Researcher: The target is ribonuclease H from Buchnera aphidicola subsp. Baizongia pistaciae: MLKTIKIFSDGSCLGNPGPGGYSFIIQHLEYENISSSGFYLTTNNRMELMGIIVATESLKQPCCITISTDSQYVQKGILYWIKNWKTKGWKTSRKTYVKNVDLWLRLEKSLNLHQVTWKWIKSHSGNKKNEQCDHLARESAKFPTLKDFGYIL

The starting nanobody, numbered sequentially, is: QVQLVESGGGLVQAGGSLRLSCAASGFTFSAVYMGWYRQAPGKQRELVAAINDGGIKMYADFVEGRFTISRGNAKNTVYLQMNSLSVEDTAVYYCATARPVSPDKFEEYWGQGTQVTVSS

Structure prediction before any mutation:
Amino acid sequence: MLKTIKIFSDGSCLGNPGPGGYSFIIQHLEYENISSSGFYLTTNNRMELMGIIVATESLKQPCCITISTDSQYVQKGILYWIKNWKTKGWKTSRKTYVKNVDLWLRLEKSLNLHQVTWKWIKSHSGNKKNEQCDHLARESAKFPTLKDFGYIL
Amino acid sequence: QVQLVESGGGLVQAGGSLRLSCAASGFTFSAVYMGWYRQAPGKQRELVAAINDGGIKMYADFVEGRFTISRGNAKNTVYLQMNSLSVEDTAVYYCATARPVSPDKFEEYWGQGTQVTVSS
């Protein structure tokens, strides 16, 4: 029987592009693991993806996971864009690629072993875990320590 | 001509259940997702549940495990099982789908809606 895991995540960016951060909370039974990281130069969308990616990569075995996010970018990517992007070779035209392909590929790989349900949270709706993640991500953006190497170009 | 036909709405007592269904016809393409949205009087339309053509499901937070979206045997059919209904679930429920029109653009299609009314 697979472990049941709840993941809450959020990202923030001061300026866009600019210093940013992500945070996540992983819940299993009565236990929580909370993490956050700040980046010198990134975007809001990259931080929203990165939090989810890092959280799911930290899982060392197949799980049943529920991923909660208030990111419209993530919502639209999961529901609308990914399949079309994959069938078109991750391009928006002959000359351009979809933004953040590096992170979308990483996300898909990180989720492959798991049974995933997505939960969409309306921003500022009083969900306490989402509010905690939002706060931690914004605080991490103020004190960056990491580089987002996929963003540089 | 693309048509989305919802059914299964109606009046139900609080704590009760309803099963909504939606069938899309007139398609020459596979839908990239099918989903349910709702709009209560004076409020904006909001996502309830969606399932994409890869089987990935998404639920709004307010669903709290009470609703289940599933695909029917037909390729362009979707169901919403709604349990433990409360007065706050009263709304017009719309089925929606989308088709790709360019690499990063989709054309959305909407049904006319079905009324769900939950009495106390």
């Amino acid at each position: 029987m697979l472990k049941t895991i709840k993941i809450f995540s959020d990202g923030s960016c001061l300026g866009n592009p600019g210093p940013g951060g992500y945070s996540f909370i992983i819940q299993h039974l009565e236990y929580e693991n909370i993490s956050s990281s700040g980046f010198y130069l990134t975007t809001n969308n990259r931080m929203e993806l990165m939090g989810i990616i890092v959280a799911t990569e930290s899982l060392k075995q197949p799980c049943c996971i529920t991923i909660s996010t208030d990111s419209q970018y993530v919502q639209k990517g999961i529901l609308y864009w990914i399949k079309n992007w994959k069938t078109k070779g991750w391009k928006t035209s002959r000359k351009t690629y979809v933004k953040n392909v590096d992170l979308w590929l990483r996300l898909e790989k990180s989720l492959n072993l798991h049974q995933v349900t997505w939960k969409w949270i309306k921003s500022h709706s009083g969900n306490k875990k989402n509010e905690q993640c939002d706060h931690l991500a914004r605080e991490s953006a103020k004190f960056p320590t990491l580089k987002d190497f996929g963003y540089i170009l | 001509q693309v048509q989305l036909v919802e059914s299964g709405g109606g009046l139900v007592q609080a704590g009760g259940s309803l099963r909504l269904s939606c069938a899309a016809s007139g398609f020459t393409f596979s839908a990239v997702y099918m989903g349910w949205y709702r709009q209560a009087p004076g409020k904006q339309r909001e996502l309830v549940a969606a399932i994409n053509d890869g089987g990935i499901k998404m639920y709004a937070d307010f669903v709290e495990g009470r609703f289940t979206i599933s695909r029917g045997n037909a390729k362009n059919t979707v169901y919403l099982q709604m349990n433990s209904l409360s007065v706050e679930d009263t709304a017009v429920y719309y089925c929606a789908t989308a088709r790709p029109v360019s690499p990063d653009k989709f054309e959305e299609y909407w049904g006319q809606g079905t009324q769900v009314t939950v009495s106390s």

Modeller: All structures and binding changes here are computed predictions, not experimental observations.

Researcher: The first trial makes binder swaps A31E and P100V. Ala31 has no steady contact, and Pro100 grazes target Asn84. What happens?

Modeller: The calculation strongly disfavors the pair, so the starting design remains the incumbent. No reliable binding pose emerges, which such sparse original contacts don't explain.

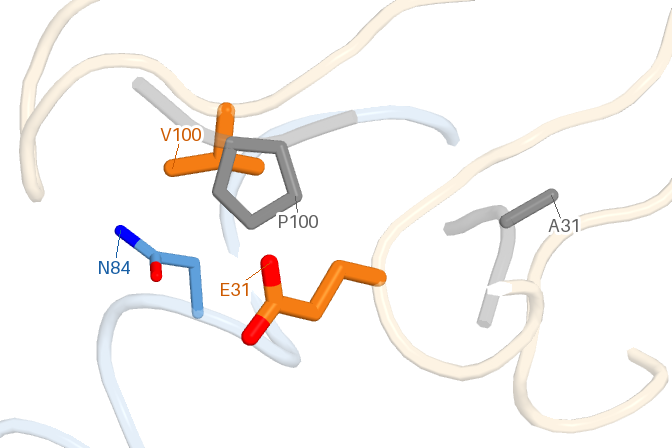
P100V and A31E with target Asn84, showing old side chains in gray, new ones in orange and target residues in blue. Only one of the repeated predictions is pictured each time, with dashes for its possible hydrogen bonds; the text goes by what most predictions agree on, which may be fewer bonds.

Researcher: Next come V32W, Y33A and N52M. Val32 brushes target Leu79, Tyr33 rests on target Tyr80, and Asn52 touches Leu79 while hydrogen-bonding to the target's Ile78 backbone.

Modeller: They are heavily disfavored, and the binder's placement becomes uncertain. Losing an aromatic ring and a polar amide could contribute, as could tryptophan's bulk.

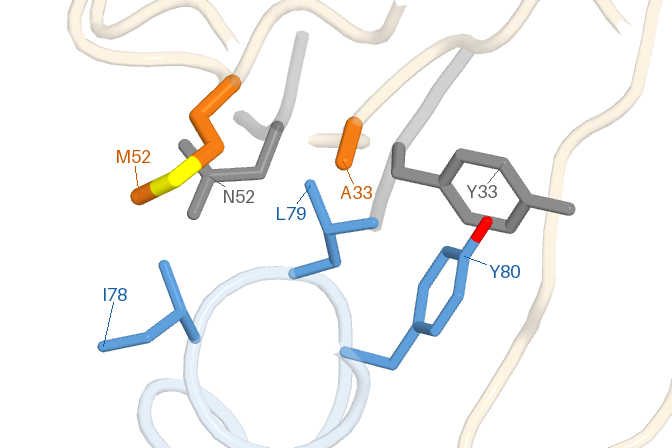
N52M and Y33A with target Ile78, Leu79 and Tyr80.

Researcher: What about A31E, P103A and D104Y? Ala31 lacks a regular partner, while Pro103 and Asp104, in CDR3, lie against target Thr92.

Modeller: This set is strongly favored and becomes the incumbent. Glu31 grazes target Lys83. Ala103 keeps the Thr92 contact and adds a backbone hydrogen bond to target Trp85. Tyr104 meets target Trp81 and Trp85 and hydrogen-bonds to the target's Lys99 backbone. Binder Asp61 also picks up target Lys119.

Replacing proline frees a backbone NH, and tyrosine plausibly suits this aromatic patch better than aspartate, but no swap is isolated.

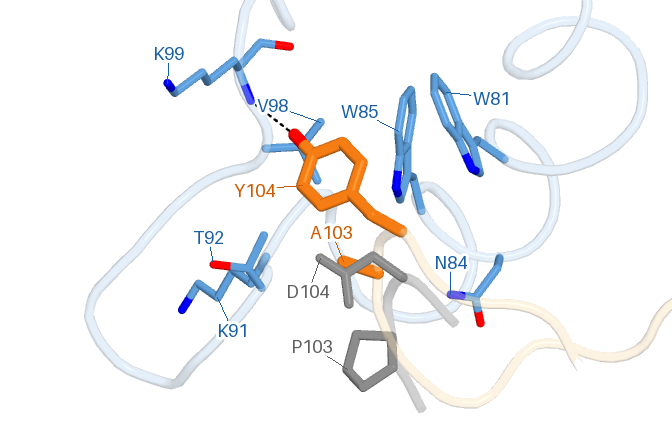
P103A and D104Y with target Trp81, Trp85, Thr92 and Lys99.

Researcher: Now Y33V, M58Q and A103T. Tyr33 currently contacts target Leu79 and Tyr80, and Ala103 holds Trp85 and Thr92. Met58, in CDR2, nestles among target Gln75, Leu79, Trp118 and Trp120.

Modeller: The calculation disfavors them by a wide margin, finding no dependable pose. Polar glutamine may suit that largely hydrophobic site poorly, and valine lacks tyrosine's reach.

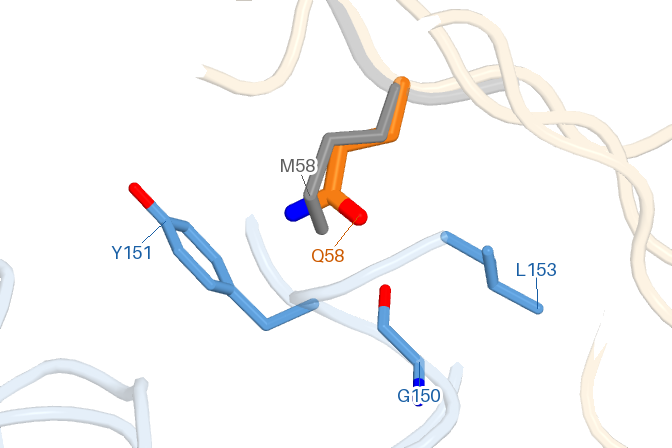
M58Q with target Gly150, Tyr151 and Leu153, the old binder overlaid on the new pose.

Researcher: And F106Y alone? Phe106, in CDR3, leans on target Tyr80 and Trp81.

Modeller: It is slightly favored and joins the incumbent. Tyr106 keeps both aromatic partners. Its hydroxyl adds no evident bond, leaving the small gain unexplained.

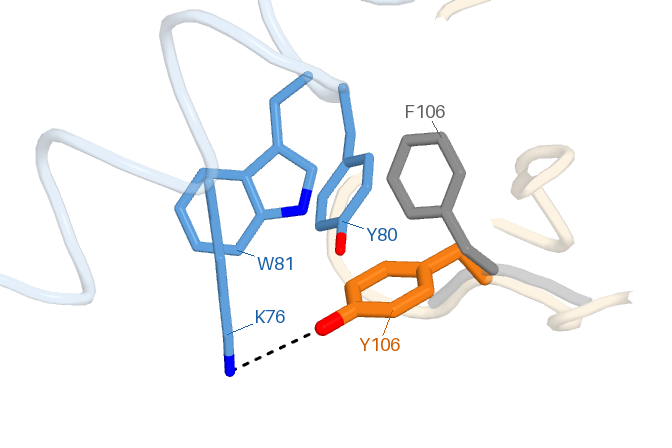
F106Y with target Lys76, Tyr80 and Trp81.

Researcher: How do A50F, K57M and S102Q fare? Ala50 sits against target Leu79, Lys57 pairs backbones with target Trp118, and Ser102 skims target Asn84.

Modeller: They are sharply disfavored, with no convincing complex. Backbone pairing needn't depend on lysine, so crowding by phenylalanine is one plausible cause.

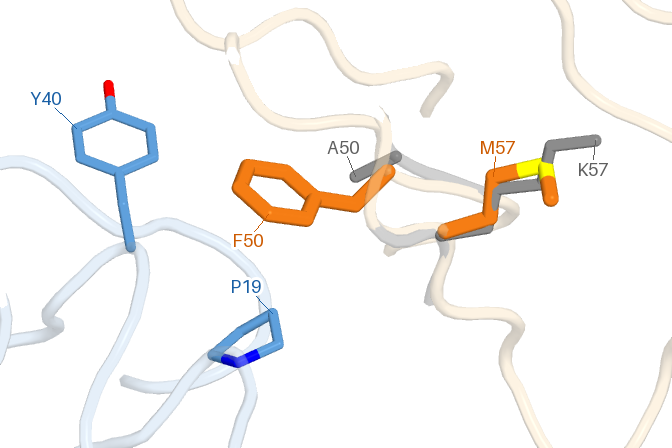
A50F and K57M with target Pro19 and Tyr40, the old binder overlaid on the new pose.

Researcher: Take N52W, Y59Q and A103M. Asn52 engages target Ile78 and Leu79, and Ala103 target Trp85 and Thr92. Tyr59 touches target Thr117 and pairs backbones with Trp118 and Trp120.

Modeller: The calculation strongly disfavors this trial and cannot place the binder reliably. Tryptophan may be too large to reproduce asparagine's hydrogen bond, though the other swaps could matter too.

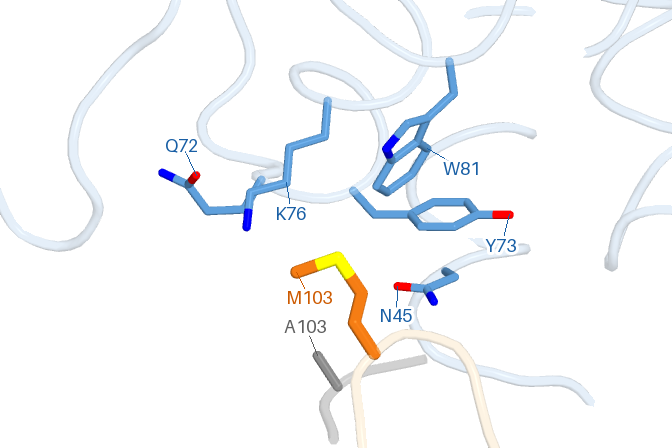
A103M with target Gln72, Tyr73, Lys76 and Trp81, the old binder overlaid on the new pose.

Researcher: What of D53A and S102G? Asp53, in CDR2, forms a salt bridge with target Lys83, and Ser102 lightly touches target Asn84.

Modeller: Slightly favored, the pair enters the incumbent. Ala53 still rests against Lys83 and Gly102 brushes Asn84, while binder Tyr106 loses target Trp81. The salt bridge seems dispensable, perhaps because water competes for those charges, although glycine could be offsetting a cost.

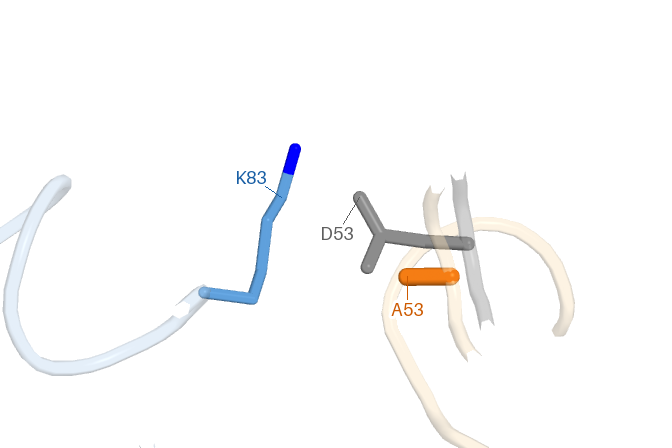
D53A with target Lys83.

Researcher: Next are Y33I, K57I and A103S. Tyr33 meets target Tyr80, Lys57 bonds to the target's Trp118 backbone, and Ala103 contacts target Trp85 and Thr92.

Modeller: These are heavily disfavored, and no trustworthy pose results. Branched isoleucine may be a poor substitute for the flat ring at 33, but its effect can't be separated.

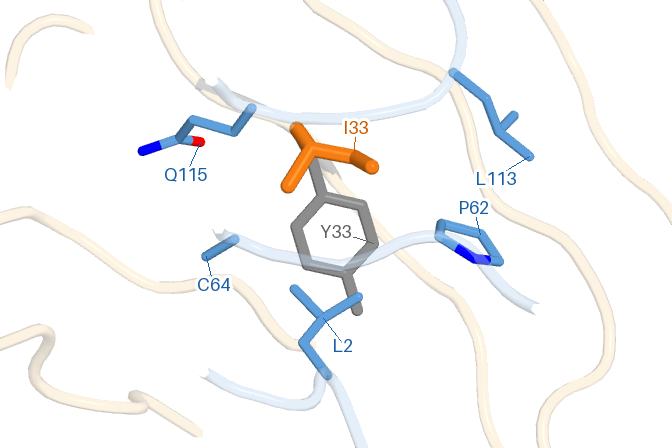
Y33I with target Pro62, Cys64 and Leu113, the old binder overlaid on the new pose.

Researcher: And Y33W with M58F? Tyr33 lies on target Tyr80, and Met58 among target Gln75, Leu79, Trp118 and Trp120.

Modeller: The calculation strongly disfavors them, leaving the binding mode unresolved. Both replacements are hydrophobic but bulkier, suggesting that shape matters at one or both sites.

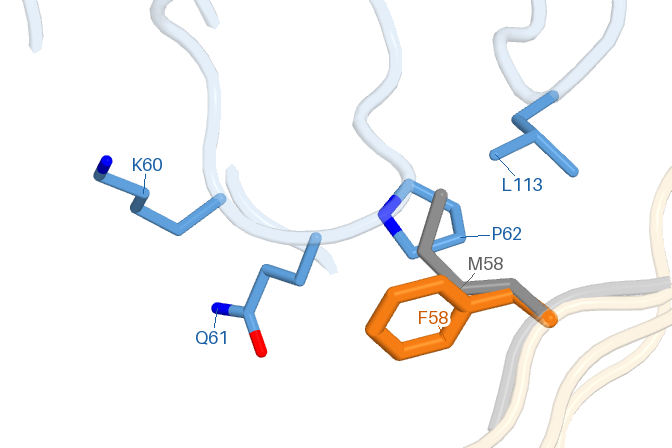
M58F with target Lys60, Gln61, Pro62 and Leu113, the old binder overlaid on the new pose.

Researcher: Consider A103F and E108N. Ala103 holds target Trp85 and Thr92, while Glu108 just reaches target Tyr80.

Modeller: The pair is plainly disfavored. Phe103 retains both contacts and adds target Lys88 and Lys91, and Asn108 still grazes Tyr80. Binder Gly102 and Tyr106 gain hydrogen bonds to target Asn84 and Lys76 respectively, and Tyr104 settles against target Lys99. These extra contacts don't explain the decline; losing a negative charge near a lysine-rich surface might.

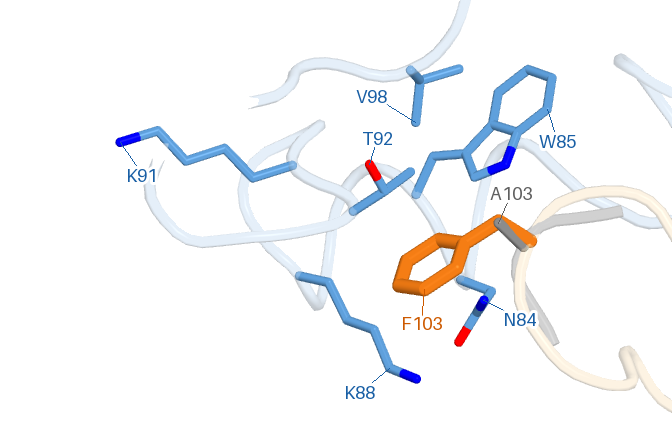
A103F with target Trp85, Lys88, Lys91 and Thr92.

Researcher: What about P100V and A103G? Pro100 now rests on target Asn84, and Ala103 on target Thr92, with its bond to Trp85.

Modeller: The calculation is essentially indifferent, so the incumbent stays. Val100 keeps Asn84, and Gly103 keeps the backbone bond but loses Thr92, which binder Tyr104 picks up. Binder Tyr33 gains a hydrogen bond to target Tyr80, while Asp61 loses target Ile121 and Asn127. Gains and losses may cancel.

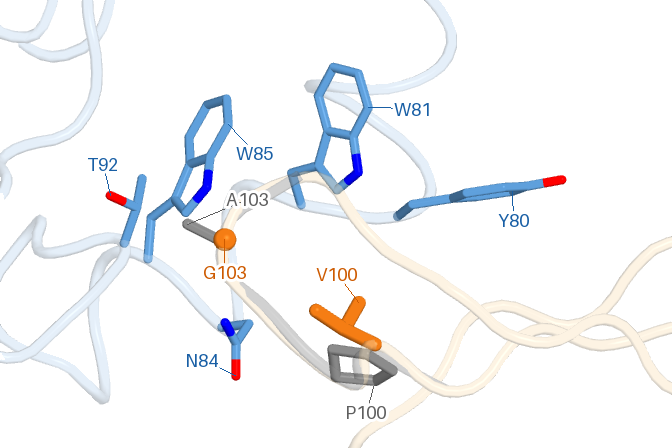
A103G and P100V with target Asn84, Trp85 and Thr92.

Researcher: Now N52T, A103G and Y104E. Asn52 contacts target Ile78 and Leu79, Ala103 target Trp85 and Thr92, and Tyr104 target Trp85 and the Lys99 backbone.

Modeller: They are strongly disfavored, with no credible pose. Since Gly103 is tolerated alongside Val100, suspicion falls on shortening residue 52 or replacing the ring at 104 with a charge.

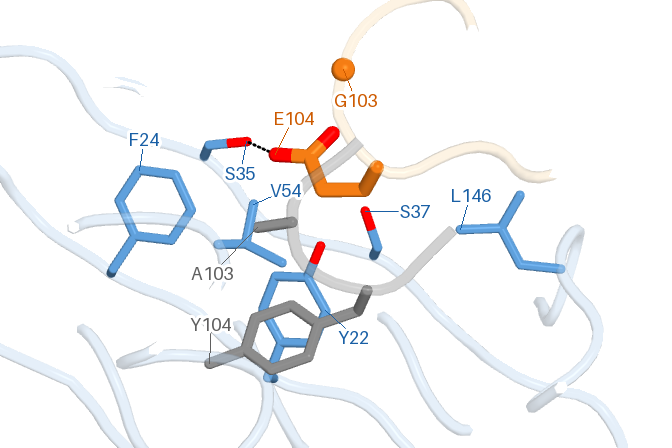
Y104E and A103G with target Tyr22, Phe24 and Val54, the old binder overlaid on the new pose.

Researcher: And M58I with Y104G? Met58 touches target Gln75, Leu79, Trp118 and Trp120, while Tyr104 engages target Trp85 and Lys99.

Modeller: The calculation heavily disfavors the combination and settles on no clear placement. Glycine removes the ring and its hydroxyl, and isoleucine may not fit where flexible methionine does.

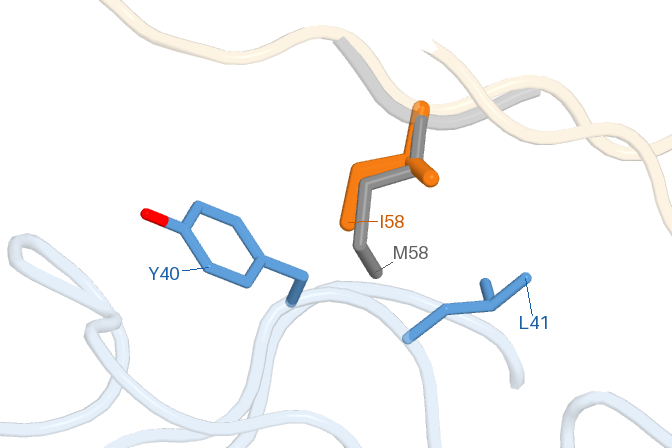
M58I with target Tyr40 and Leu41, the old binder overlaid on the new pose.

Researcher: Which design is best overall?

Modeller: The incumbent carrying A31E, D53A, S102G, P103A, D104Y and F106Y is strongly favored over the start, with a confidently predicted interface: QVQLVESGGGLVQAGGSLRLSCAASGFTFSEVYMGWYRQAPGKQRELVAAINAGGIKMYADFVEGRFTISRGNAKNTVYLQMNSLSVEDTAVYYCATARPVGAYKYEEYWGQGTQVTVSS

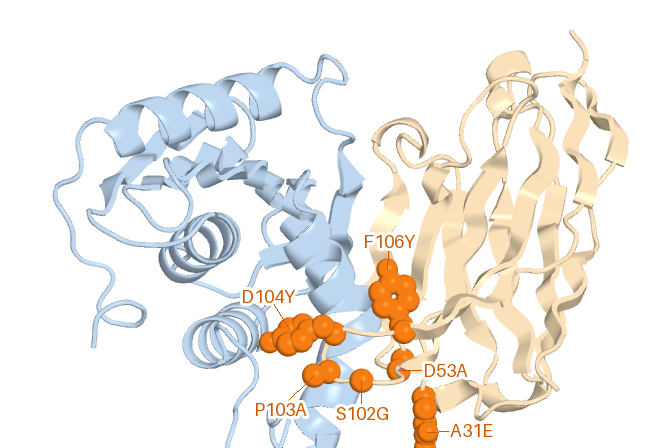
The final complex, with the target pale blue, the binder pale orange and changed side chains as orange spheres.

Researcher: What does this target want from a binder?

Modeller: The predictions favor backbone pairing from binder residues 57, 59 and 61 to target Trp118 and Trp120. Around target Leu79, they favor keeping small Ala50, hydrogen-bonding Asn52 and flexible, hydrophobic Met58. They also favor tyrosines at 33 and 106 against target Tyr80, and a small residue with a free backbone NH at 103 beside Tyr104, both engaging target Trp85. Binder position 53 appears not to need a charge.

Combinations that replace Tyr33, Asn52, Met58 or Tyr104, or put bulky groups at 50 or 103, are best avoided on these predictions, though grouped swaps leave each position's share uncertain.